The target is elongation factor 1-beta from the TACK group of archaea.

Target sequence: MDKMARLIVTVKIMPSDINVNLKDVYEQLKSTLPKEYSVLNYEIVPIAFGLKSLLVNISMPEEKEGGTSELEDIISNMDNVQSVEVLRVSRTF

Starting nanobody, the first reference: QVQLQESGGGLVAAGGSLRLSCAASGNIGIIFYEGWYRQAPGKERELVASISSRGKLNYADSVKGRFTISRDNAKNTVYLAMASLKPEDTAVYYCAALLRQPPPGHPNRYTSNLYWGQGTQVTVSS

Predicted complex (target, then binder):
């Protein structure tokens, strides 16, 4: 039994401009997050006006104080990121 | 909540002009992108023109030189001036806005939310 339960958090990241390379944003995210987070995978999804979003699945400790607040703050402060939204939070066992 | 209200559609002869308006109301937040889509019968909805928060304009190739998008920030209104109209411009025209808004209870964060108007018919007769 894993004594440290984890959450899988799906975030939607909107770039600041249509010219932003979302793969670069994904790589920057992997290097920016503290070690307790694990970036699992991503998907690029068209939105409107030629703009695309970056959906990322991220693993984090279930008992992290403040829930997803730190994750959201870190992502929202990254270069080339317009906004971040948590779409889903799921447990793993 | 946000409402987008289009006006200015109608029936016009080929070669004529129309100006569409899209007034935004409600808790708008910060504008990221605004623009116009259109959907002709049996076709997919397509981007016609857009304007970014930084003023960058984009047009579909089929309307370049004939259509002009503009914004009145004081009225929260976006316009589409359509000139030299052709029968193939016949469609329902939809206003769309991608807005930055704080989620409830989180005033220091943003989500990007896409809103659509209900559409206005433009019919160009031969």
């Amino acid at each position: 039994m894993d004594k440290m339960a984890r959450l899988i958090v799906t975030v939607k990241i909107m770039p600041s401009d249509i010219n932003v390379n979302l793969k670069d944003v994904y790589e920057q995210l992997k290097s920016t997050l503290p070690k307790e987070y694990s970036v699992l995978n991503y998907e690029i999804v068209p939105i409107a006006f030629g703009l695309k979003s970056l959906l990322v699945n991220i693993s984090m400790p279930e008992e992290k104080e403040g829930g997803t607040s730190e994750l959201e703050d870190i992502i929202s402060n990254m270069d080339n990121v317009q906004s971040v939204e948590v779409l889903r939070v799921s447990r793993t066992f | 909540q946000v409402q987008l209200q289009e006006s200015g559609g109608g029936l016009v002869a080929a070669g004529g002009s129309l100006r569409l308006s899209c007034a935004a109301s409600g808790n708008i937040g910060i504008i990221f992108y605004e623009g116009w889509y259109r959907q002709a019968p049996g076709k997919e909805r397509e981007l016609v023109a857009s304007i970014s928060s930084r003023g960058k304009l984009n047009y579909a190739d089929s309307v370049k030189g004939r259509f002009t998008i503009s914004r009145d920030n004081a009225k929260n209104t976006v316009y589409l001036a359509m000139a030299s109209l052709k029968p193939e411009d016949t469609a329902v025209y939809y206003c769309a806005a991608l807005l930055r808004q704080p989620p409830p209870g989180h005033p220091n964060r943003y989500t990007s939310n896409l809103y659509w108007g209900q559409g206005t018919q433009v019919t160009v007769s031969s």

Every structure and every effect on binding described here was computed from models, and none has been tested at the bench.

### Candidate 1: A96M

This substitution in CDR3 was predicted to be very harmful, so the starting design stayed as the reference. The binder's Ala96 packed its small side chain against the target's Phe49, a loop residue. With Met96 the model gave no pose that could be trusted, so any new contacts are unknown. A likely reason is size: methionine is much longer than alanine and may not fit in the space beside Phe49.

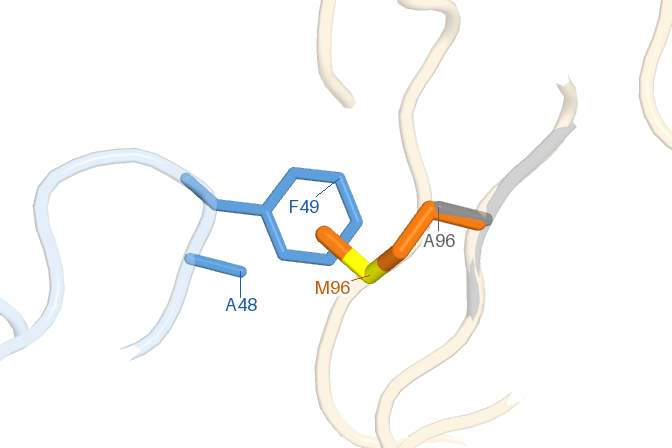
A96M laid onto the earlier design's pose, with the old side chain gray, the new one orange and the target's Ala48 and Phe49 blue. Only one of the repeated predictions is pictured each time, with dashes for its possible hydrogen bonds; a bond that most other predictions lack is treated as absent in the text.

### Candidate 2: Y33V/S50K/R100N/L114N

Computed binding went down sharply with these four substitutions together, and the reference was kept. In the reference, Tyr33 (CDR1) packed on the target's Phe49 and Leu51, Ser50 (CDR2) on Phe49, Arg100 (CDR3) on Gln82 and Leu114 (CDR3) on Ala48. No dependable arrangement emerged for the variant. The set replaced two hydrophobic contacts with smaller or polar ones and put a charge beside Phe49, which may have hurt, but the four effects cannot be separated.

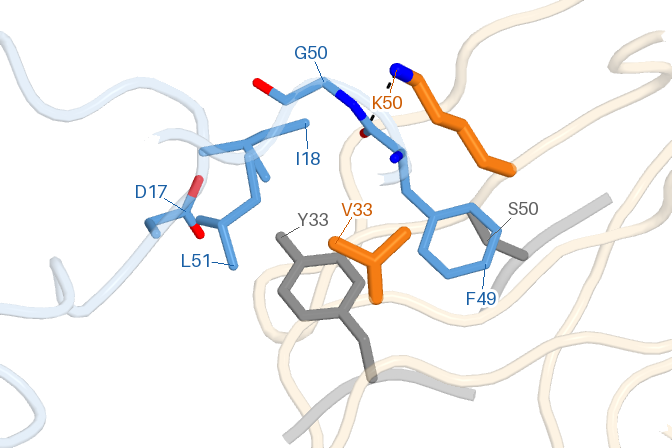
Y33V and S50K, with the target's Asp17, Ile18, Phe49, Gly50 and Leu51.

### Candidate 3: S50I

Changing this one CDR2 residue was predicted to be very harmful, and the reference did not change. Ser50 is small and rested against the target's Phe49. Isoleucine is hydrophobic, which might seem a good match for an aromatic ring, yet the modelled complex was not reliable enough to show where it went. Isoleucine's extra bulk is the probable problem, since polarity alone would not count against it here.

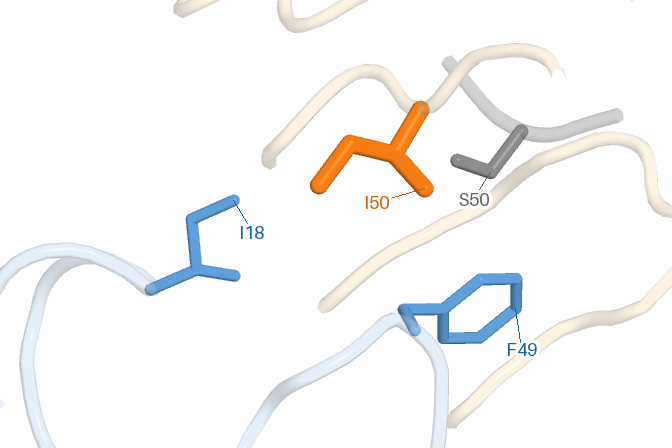
S50I, with the target's Ile18 and Phe49.

### Candidate 4: L98W

Here too computed binding fell by a large margin, and the substitution was not carried forward. Leu98, in CDR3, packed on the target's Phe49. Tryptophan is also hydrophobic but far larger, and its position could not be modelled with confidence. The likeliest reading is that the space filled by leucine is too small for a double ring.

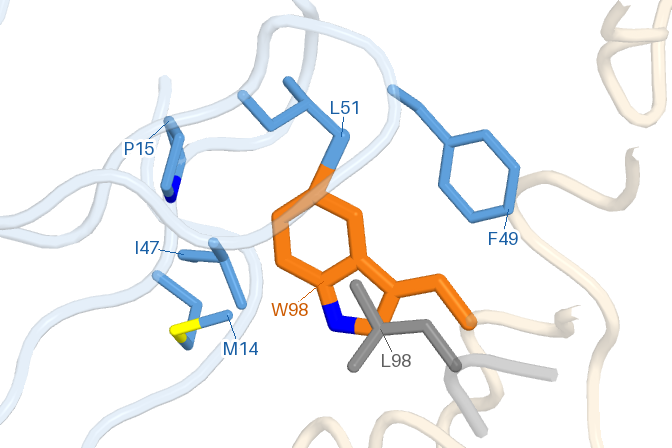
L98W, with the target's Met14, Pro15, Ile47, Phe49 and Leu51.

### Candidate 5: Y33W/G35A/T111S/L114F

This group of four was predicted to be strongly harmful, leaving the reference in place. Tyr33 had packed on the target's Phe49 and Leu51, Gly35 (CDR1) had only a marginal contact with Phe49, Thr111 (CDR3) lay against Glu85 and Leu114 against Ala48. The variant's pose was too uncertain to read. Three of the four side chains grew, so crowding is a possible cause, though no single substitution can be blamed.

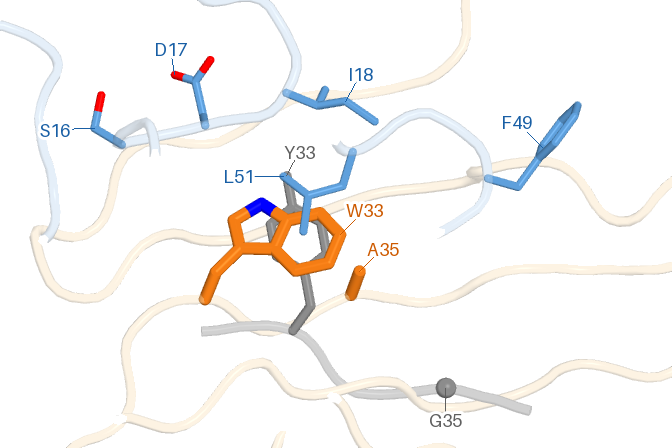
Y33W and G35A, with the target's Ser16, Asp17, Ile18, Phe49 and Leu51.

### Candidate 6: E34Q/R100S/R109Q/T111I

Taken together, these four were predicted to be harmless: computed binding hardly moved, and the reference was retained. Residue 34 (CDR1) made only a slight contact with the target's Phe49 before and after. Ser100 kept just a trace of Arg100's packing on Gln82. Arg109 (CDR3) had a salt bridge with Glu72, on a target helix, and Gln109 replaced it with a hydrogen bond. Ile111 still packed on Glu85. The retained contacts at 109 and 111 may explain the small overall effect, although gains and losses could also have cancelled.

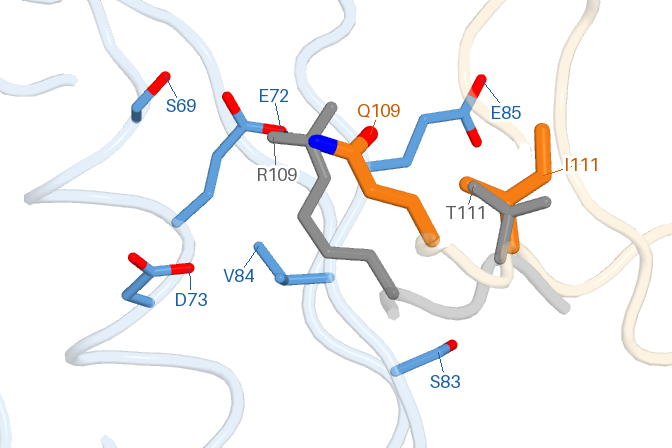
R109Q and T111I, with the target's Ser69, Glu72, Asp73, Ser83, Val84 and Glu85.

### Candidate 7: F32K

This single CDR1 substitution sent computed binding down steeply, and the reference stood. Phe32 had packed on the target's Ser16, Leu51 and Gln82. Lys32 kept only Gln82, through a hydrogen bond, while the binder's Leu98 picked up packing on Leu51. That did not make up for the loss, probably because a charged, flexible lysine is a poor substitute for an aromatic ring against a surface that includes Leu51.

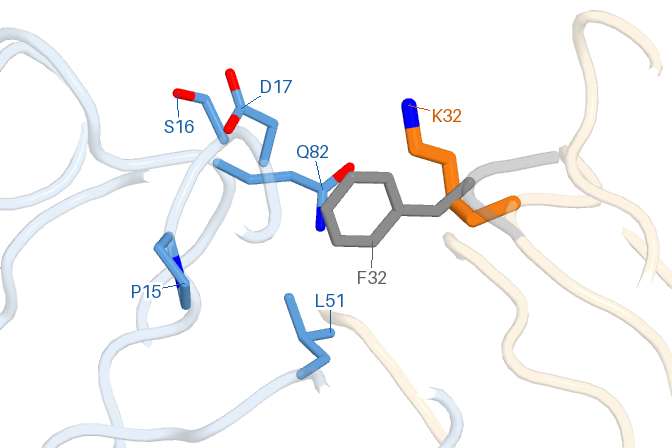
F32K, with the target's Pro15, Ser16, Asp17, Leu51 and Gln82.

### Candidate 8: E34W

Swapping this CDR1 acid for a large aromatic was predicted to be harmless, with no real change in binding, so the reference remained. Glu34 grazed the target's Phe49, and Trp34 did no more than that. The position seems to lie at the margin of the interface, which would explain why such a drastic change mattered so little.

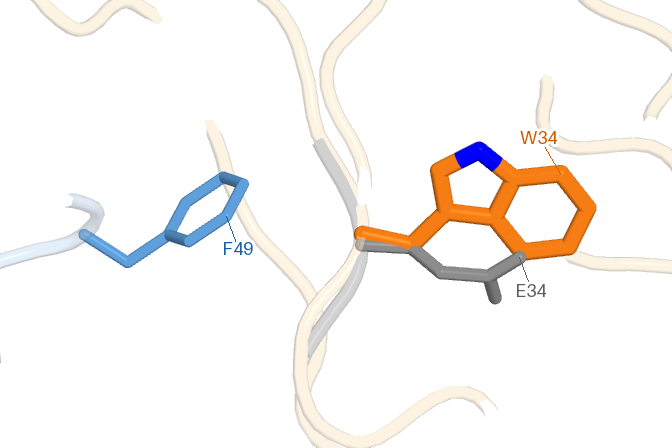
E34W, with the target's Phe49.

### Candidate 9: H106R/S112V

Computed binding went up with this CDR3 pair, which became the new reference. His106 had no lasting contact with the target, whereas Arg106 formed a salt bridge with the helix residue Glu72. Ser112 had packed on Met14 and made hydrogen bonds to Ser83, one of them from its own backbone. Val112 kept the packing but lost those bonds. Elsewhere, the binder's Arg54 (CDR2) gained a salt bridge with Asp17. The new charge pairing at 106 is a plausible source of the gain, but the pair was not separated here.

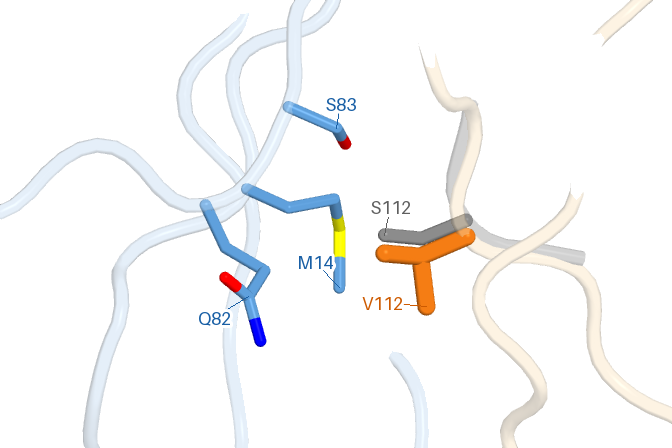
S112V, with the target's Met14, Gln82 and Ser83.

### Candidate 10: Y33F/R54Y/R100L/L114Q

These four were together predicted to be very harmful, and the reference from candidate 9 was kept. Tyr33 had packed on the target's Phe49, Arg54 had paired with Asp17, Arg100 had packed on Gln82 and Leu114 on Ala48. No trustworthy pose was obtained for the variant. Removing the positive charge opposite Asp17 may have contributed, but the loss belongs to the whole set.

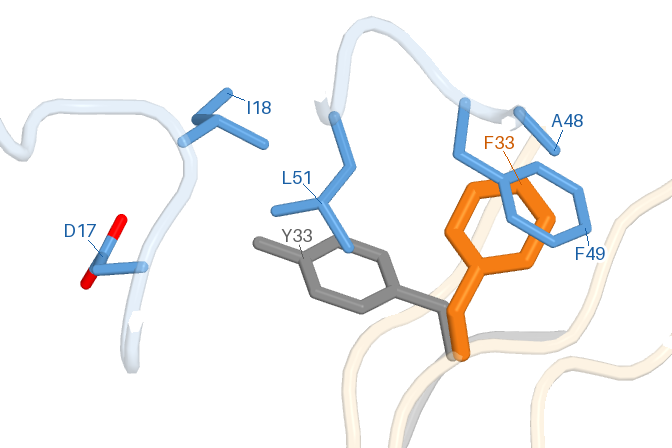
Y33F laid onto the earlier design's pose, with the target's Asp17, Ile18, Ala48, Phe49 and Leu51.

### Candidate 11: P103I

This CDR3 substitution was predicted to be helpful, and it was carried forward into a new reference. Pro103 had no steady contact with the target, while Ile103 packed on Glu85, on an edge of the site formed by a strand. Nearby, Thr111 gained hydrogen bonds to Lys12 and Glu85, and the backbone of Val112 gained one to Lys12. Arg100 lost its packing on Gln82. Isoleucine probably helps by adding a side chain that reaches the target where proline did not.

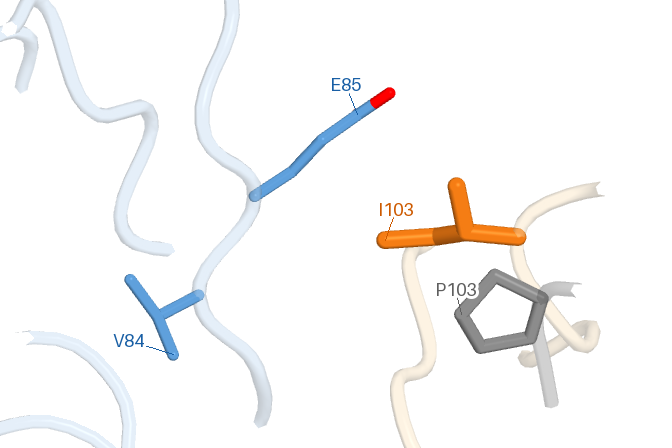
P103I, with the target's Val84 and Glu85.

### Candidate 12: G35L/L98F

Computed binding dropped heavily with this pair, and the reference was unchanged. Leu35 now packed on the target's Phe49. Phe98 held on to Leu51 and gained Ile47 but lost Phe49. The binder's Trp116 moved onto Phe49, while Tyr33 and Ser50 lost their packing there and Tyr37 lost its hydrogen bond to the Phe49 backbone. The added bulk probably displaced this cluster, though the two substitutions cannot be told apart.

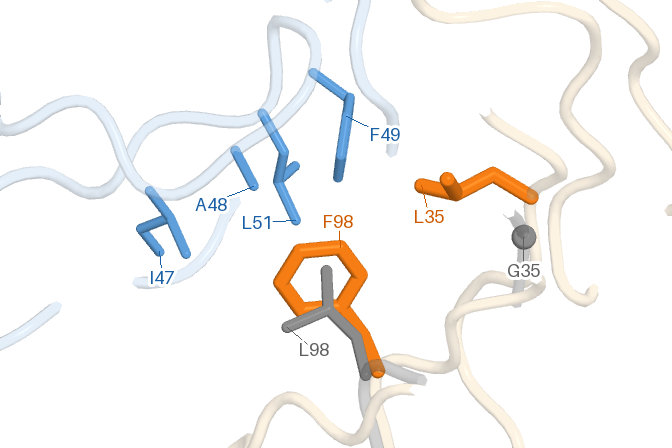
L98F and G35L, with the target's Ile47, Ala48, Phe49 and Leu51.

### Candidate 13: L98N

With this substitution alone, computed binding went down, though less drastically, and the reference was kept. Asn98 still packed on the target's Leu51 but lost Phe49. The binder's Tyr37 and Leu114 gained packing on Ala48 and Ile47, while Arg109 lost a hydrogen bond to the Ser69 backbone and Thr111 lost its bond to Lys12. A polar side chain is likely a weaker partner than leucine for this hydrophobic patch.

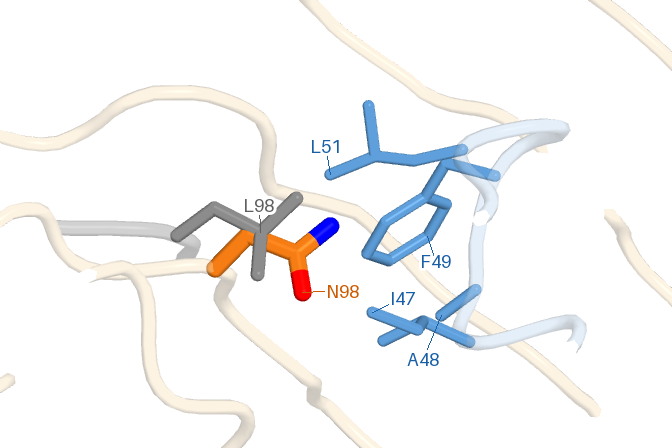
L98N, with the target's Ile47, Ala48, Phe49 and Leu51.

### Candidate 14: E34R/R100K/Y110W/V112N

This set was predicted to be helpful, and all four substitutions entered the new reference. Arg34 and Trp110 touched the target only lightly, as their predecessors had. Lys100 packed on Gln82 and hydrogen-bonded to its backbone. Asn112 kept the packing on Met14 and added hydrogen bonds to Gln82 and Ser83, replacing the backbone bond to Lys12. Phe32 also reached Met14, while Thr111 lost two contacts and Arg109 one. The new polar contacts at 100 and 112 may account for the gain, but their shares are unknown.

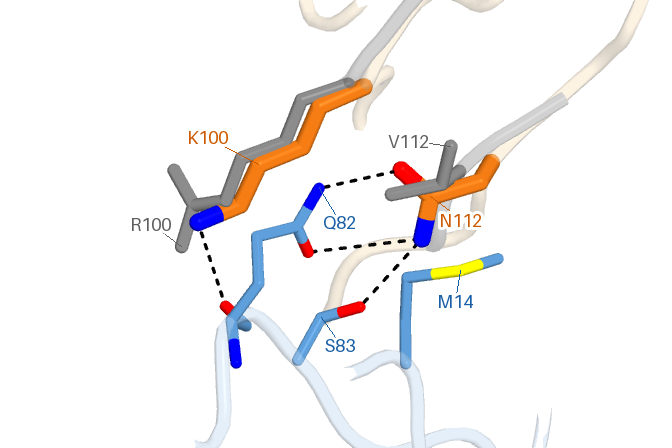
V112N and R100K, with the target's Met14, Gln82 and Ser83.

### Candidate 15: R106S

Computed binding went down, and Arg106 stayed in the reference. Ser106 had no steady contact in place of the salt bridge with the target's Glu72. Lys100 also lost its packing on Gln82, and Arg109 lost its packing on Glu72 and its salt bridge with Asp73. Serine is short and uncharged, so it presumably cannot replace arginine's pairing with an acid.

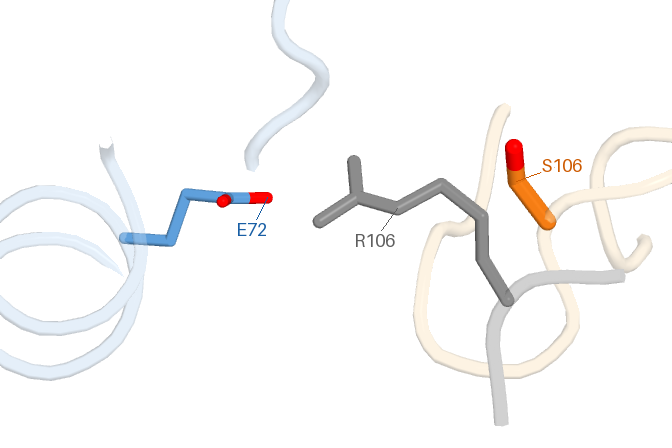
R106S, with the target's Glu72.

### Candidate 16: I103Y/R106N

This pair was predicted to be very harmful, and the reference held. Tyr103 still packed on the target's Glu85, as Ile103 had. Asn106 lost the salt bridge with Glu72, and Arg109 lost the one with Asp73. Missing charge pairs on the helix probably account for part of the fall. The contacts do not show why it was so large, or how much Tyr103 contributed.

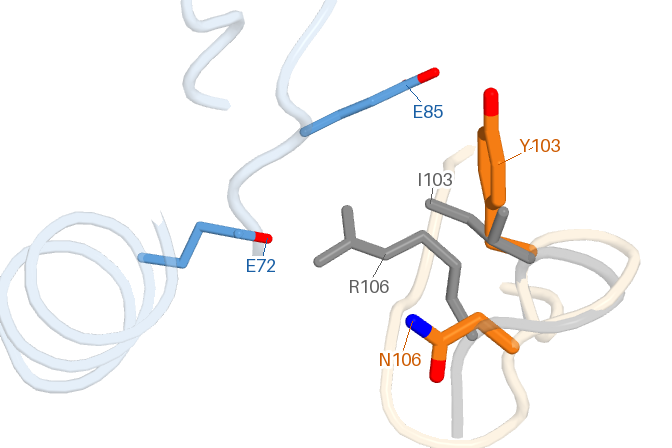
I103Y and R106N, with the target's Glu72 and Glu85.

### Candidate 17: T111R

Placing an arginine here was predicted to be harmless, neither raising nor lowering binding noticeably, and the reference was kept. Thr111 had hydrogen-bonded to the target's Glu85. Arg111 packed on that residue instead, with no salt bridge seen, and Lys100 lost its packing on Gln82. Opposite charges alone evidently did not secure a gain in the model.

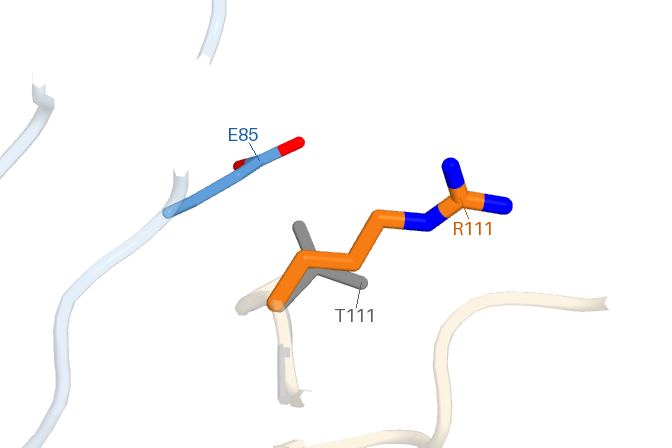
T111R, with the target's Glu85.

### Candidate 18: G35F/L98F/R109N/L114V

Computed binding collapsed for this group, and none of it was carried forward. Gly35 had only brushed the target's Phe49, Leu98 had packed on Ile47 and Phe49, Arg109 had paired with Glu72 and Asp73, and Leu114 had packed on Ala48. The variant's pose could not be relied on. Extra bulk near Phe49 and a lost positive charge are both reasonable suspects, but they cannot be untangled.

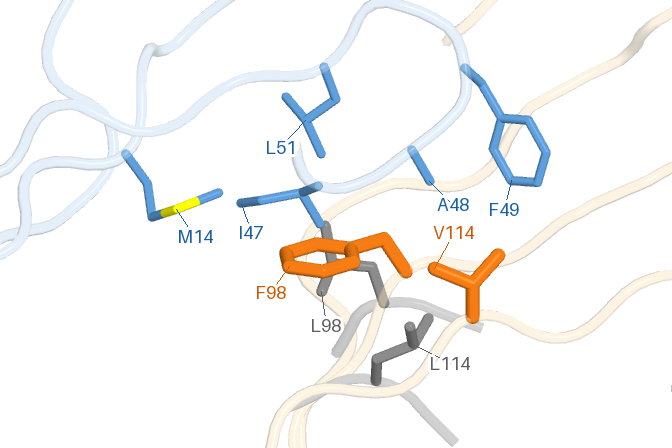
L98F and L114V, with the target's Met14, Ile47, Ala48, Phe49 and Leu51.

### Candidate 19: N112Q

This small change in CDR3 was predicted to be harmful, and Asn112 was retained. Gln112 still packed on the target's Met14 and hydrogen-bonded to Ser83, but lost the bond to Gln82. Phe32 lost its packing on Met14, and Lys100 its packing on Gln82. The two side chains carry the same amide group, so the extra length of glutamine is the probable cause.

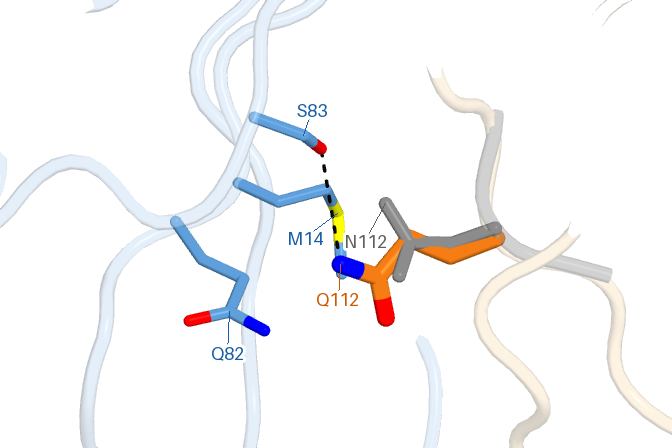
N112Q, with the target's Met14, Gln82 and Ser83.

### The best design and what this target wants

The best design overall was the reference set by candidate 14, with computed binding far above that of the start. It carries E34R, R100K, P103I, H106R, Y110W and S112N.

Final sequence: QVQLQESGGGLVAAGGSLRLSCAASGNIGIIFYRGWYRQAPGKERELVASISSRGKLNYADSVKGRFTISRDNAKNTVYLAMASLKPEDTAVYYCAALLKQPIPGRPNRWTNNLYWGQGTQVTVSS

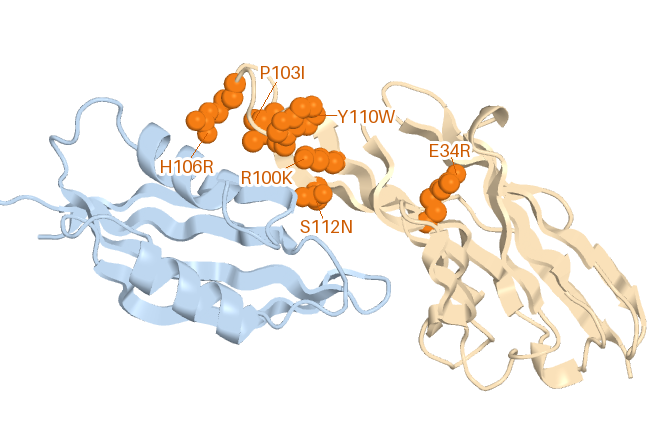
The whole final complex, with the target pale blue, the binder pale orange and the side chains that differ from the start shown as orange spheres.

The predictions favor a close-fitting hydrophobic center around the target's Phe49. Binder positions 50 and 96 should stay small, and 98 should be leucine, since larger aromatics and asparagine all did worse there. Phe32 should remain aromatic rather than become lysine. Tyr33, Gly35 and Leu114 are best left alone, though with less certainty, because they changed only in groups.

Around that center, the target's acids favor positive charge. Arg106 opposite Glu72 has the clearest support. Arg109 and Arg54 also pair with acids, but their value was never isolated, and one group containing R109Q was neutral. Isoleucine at 103 helped by packing on Glu85. Asparagine at 112 looks better than glutamine, and Lys100 may help beside Gln82. Positions 34 and 111 appear tolerant. What to avoid, above all, is bulk beside Phe49 and the loss of the charge facing Glu72.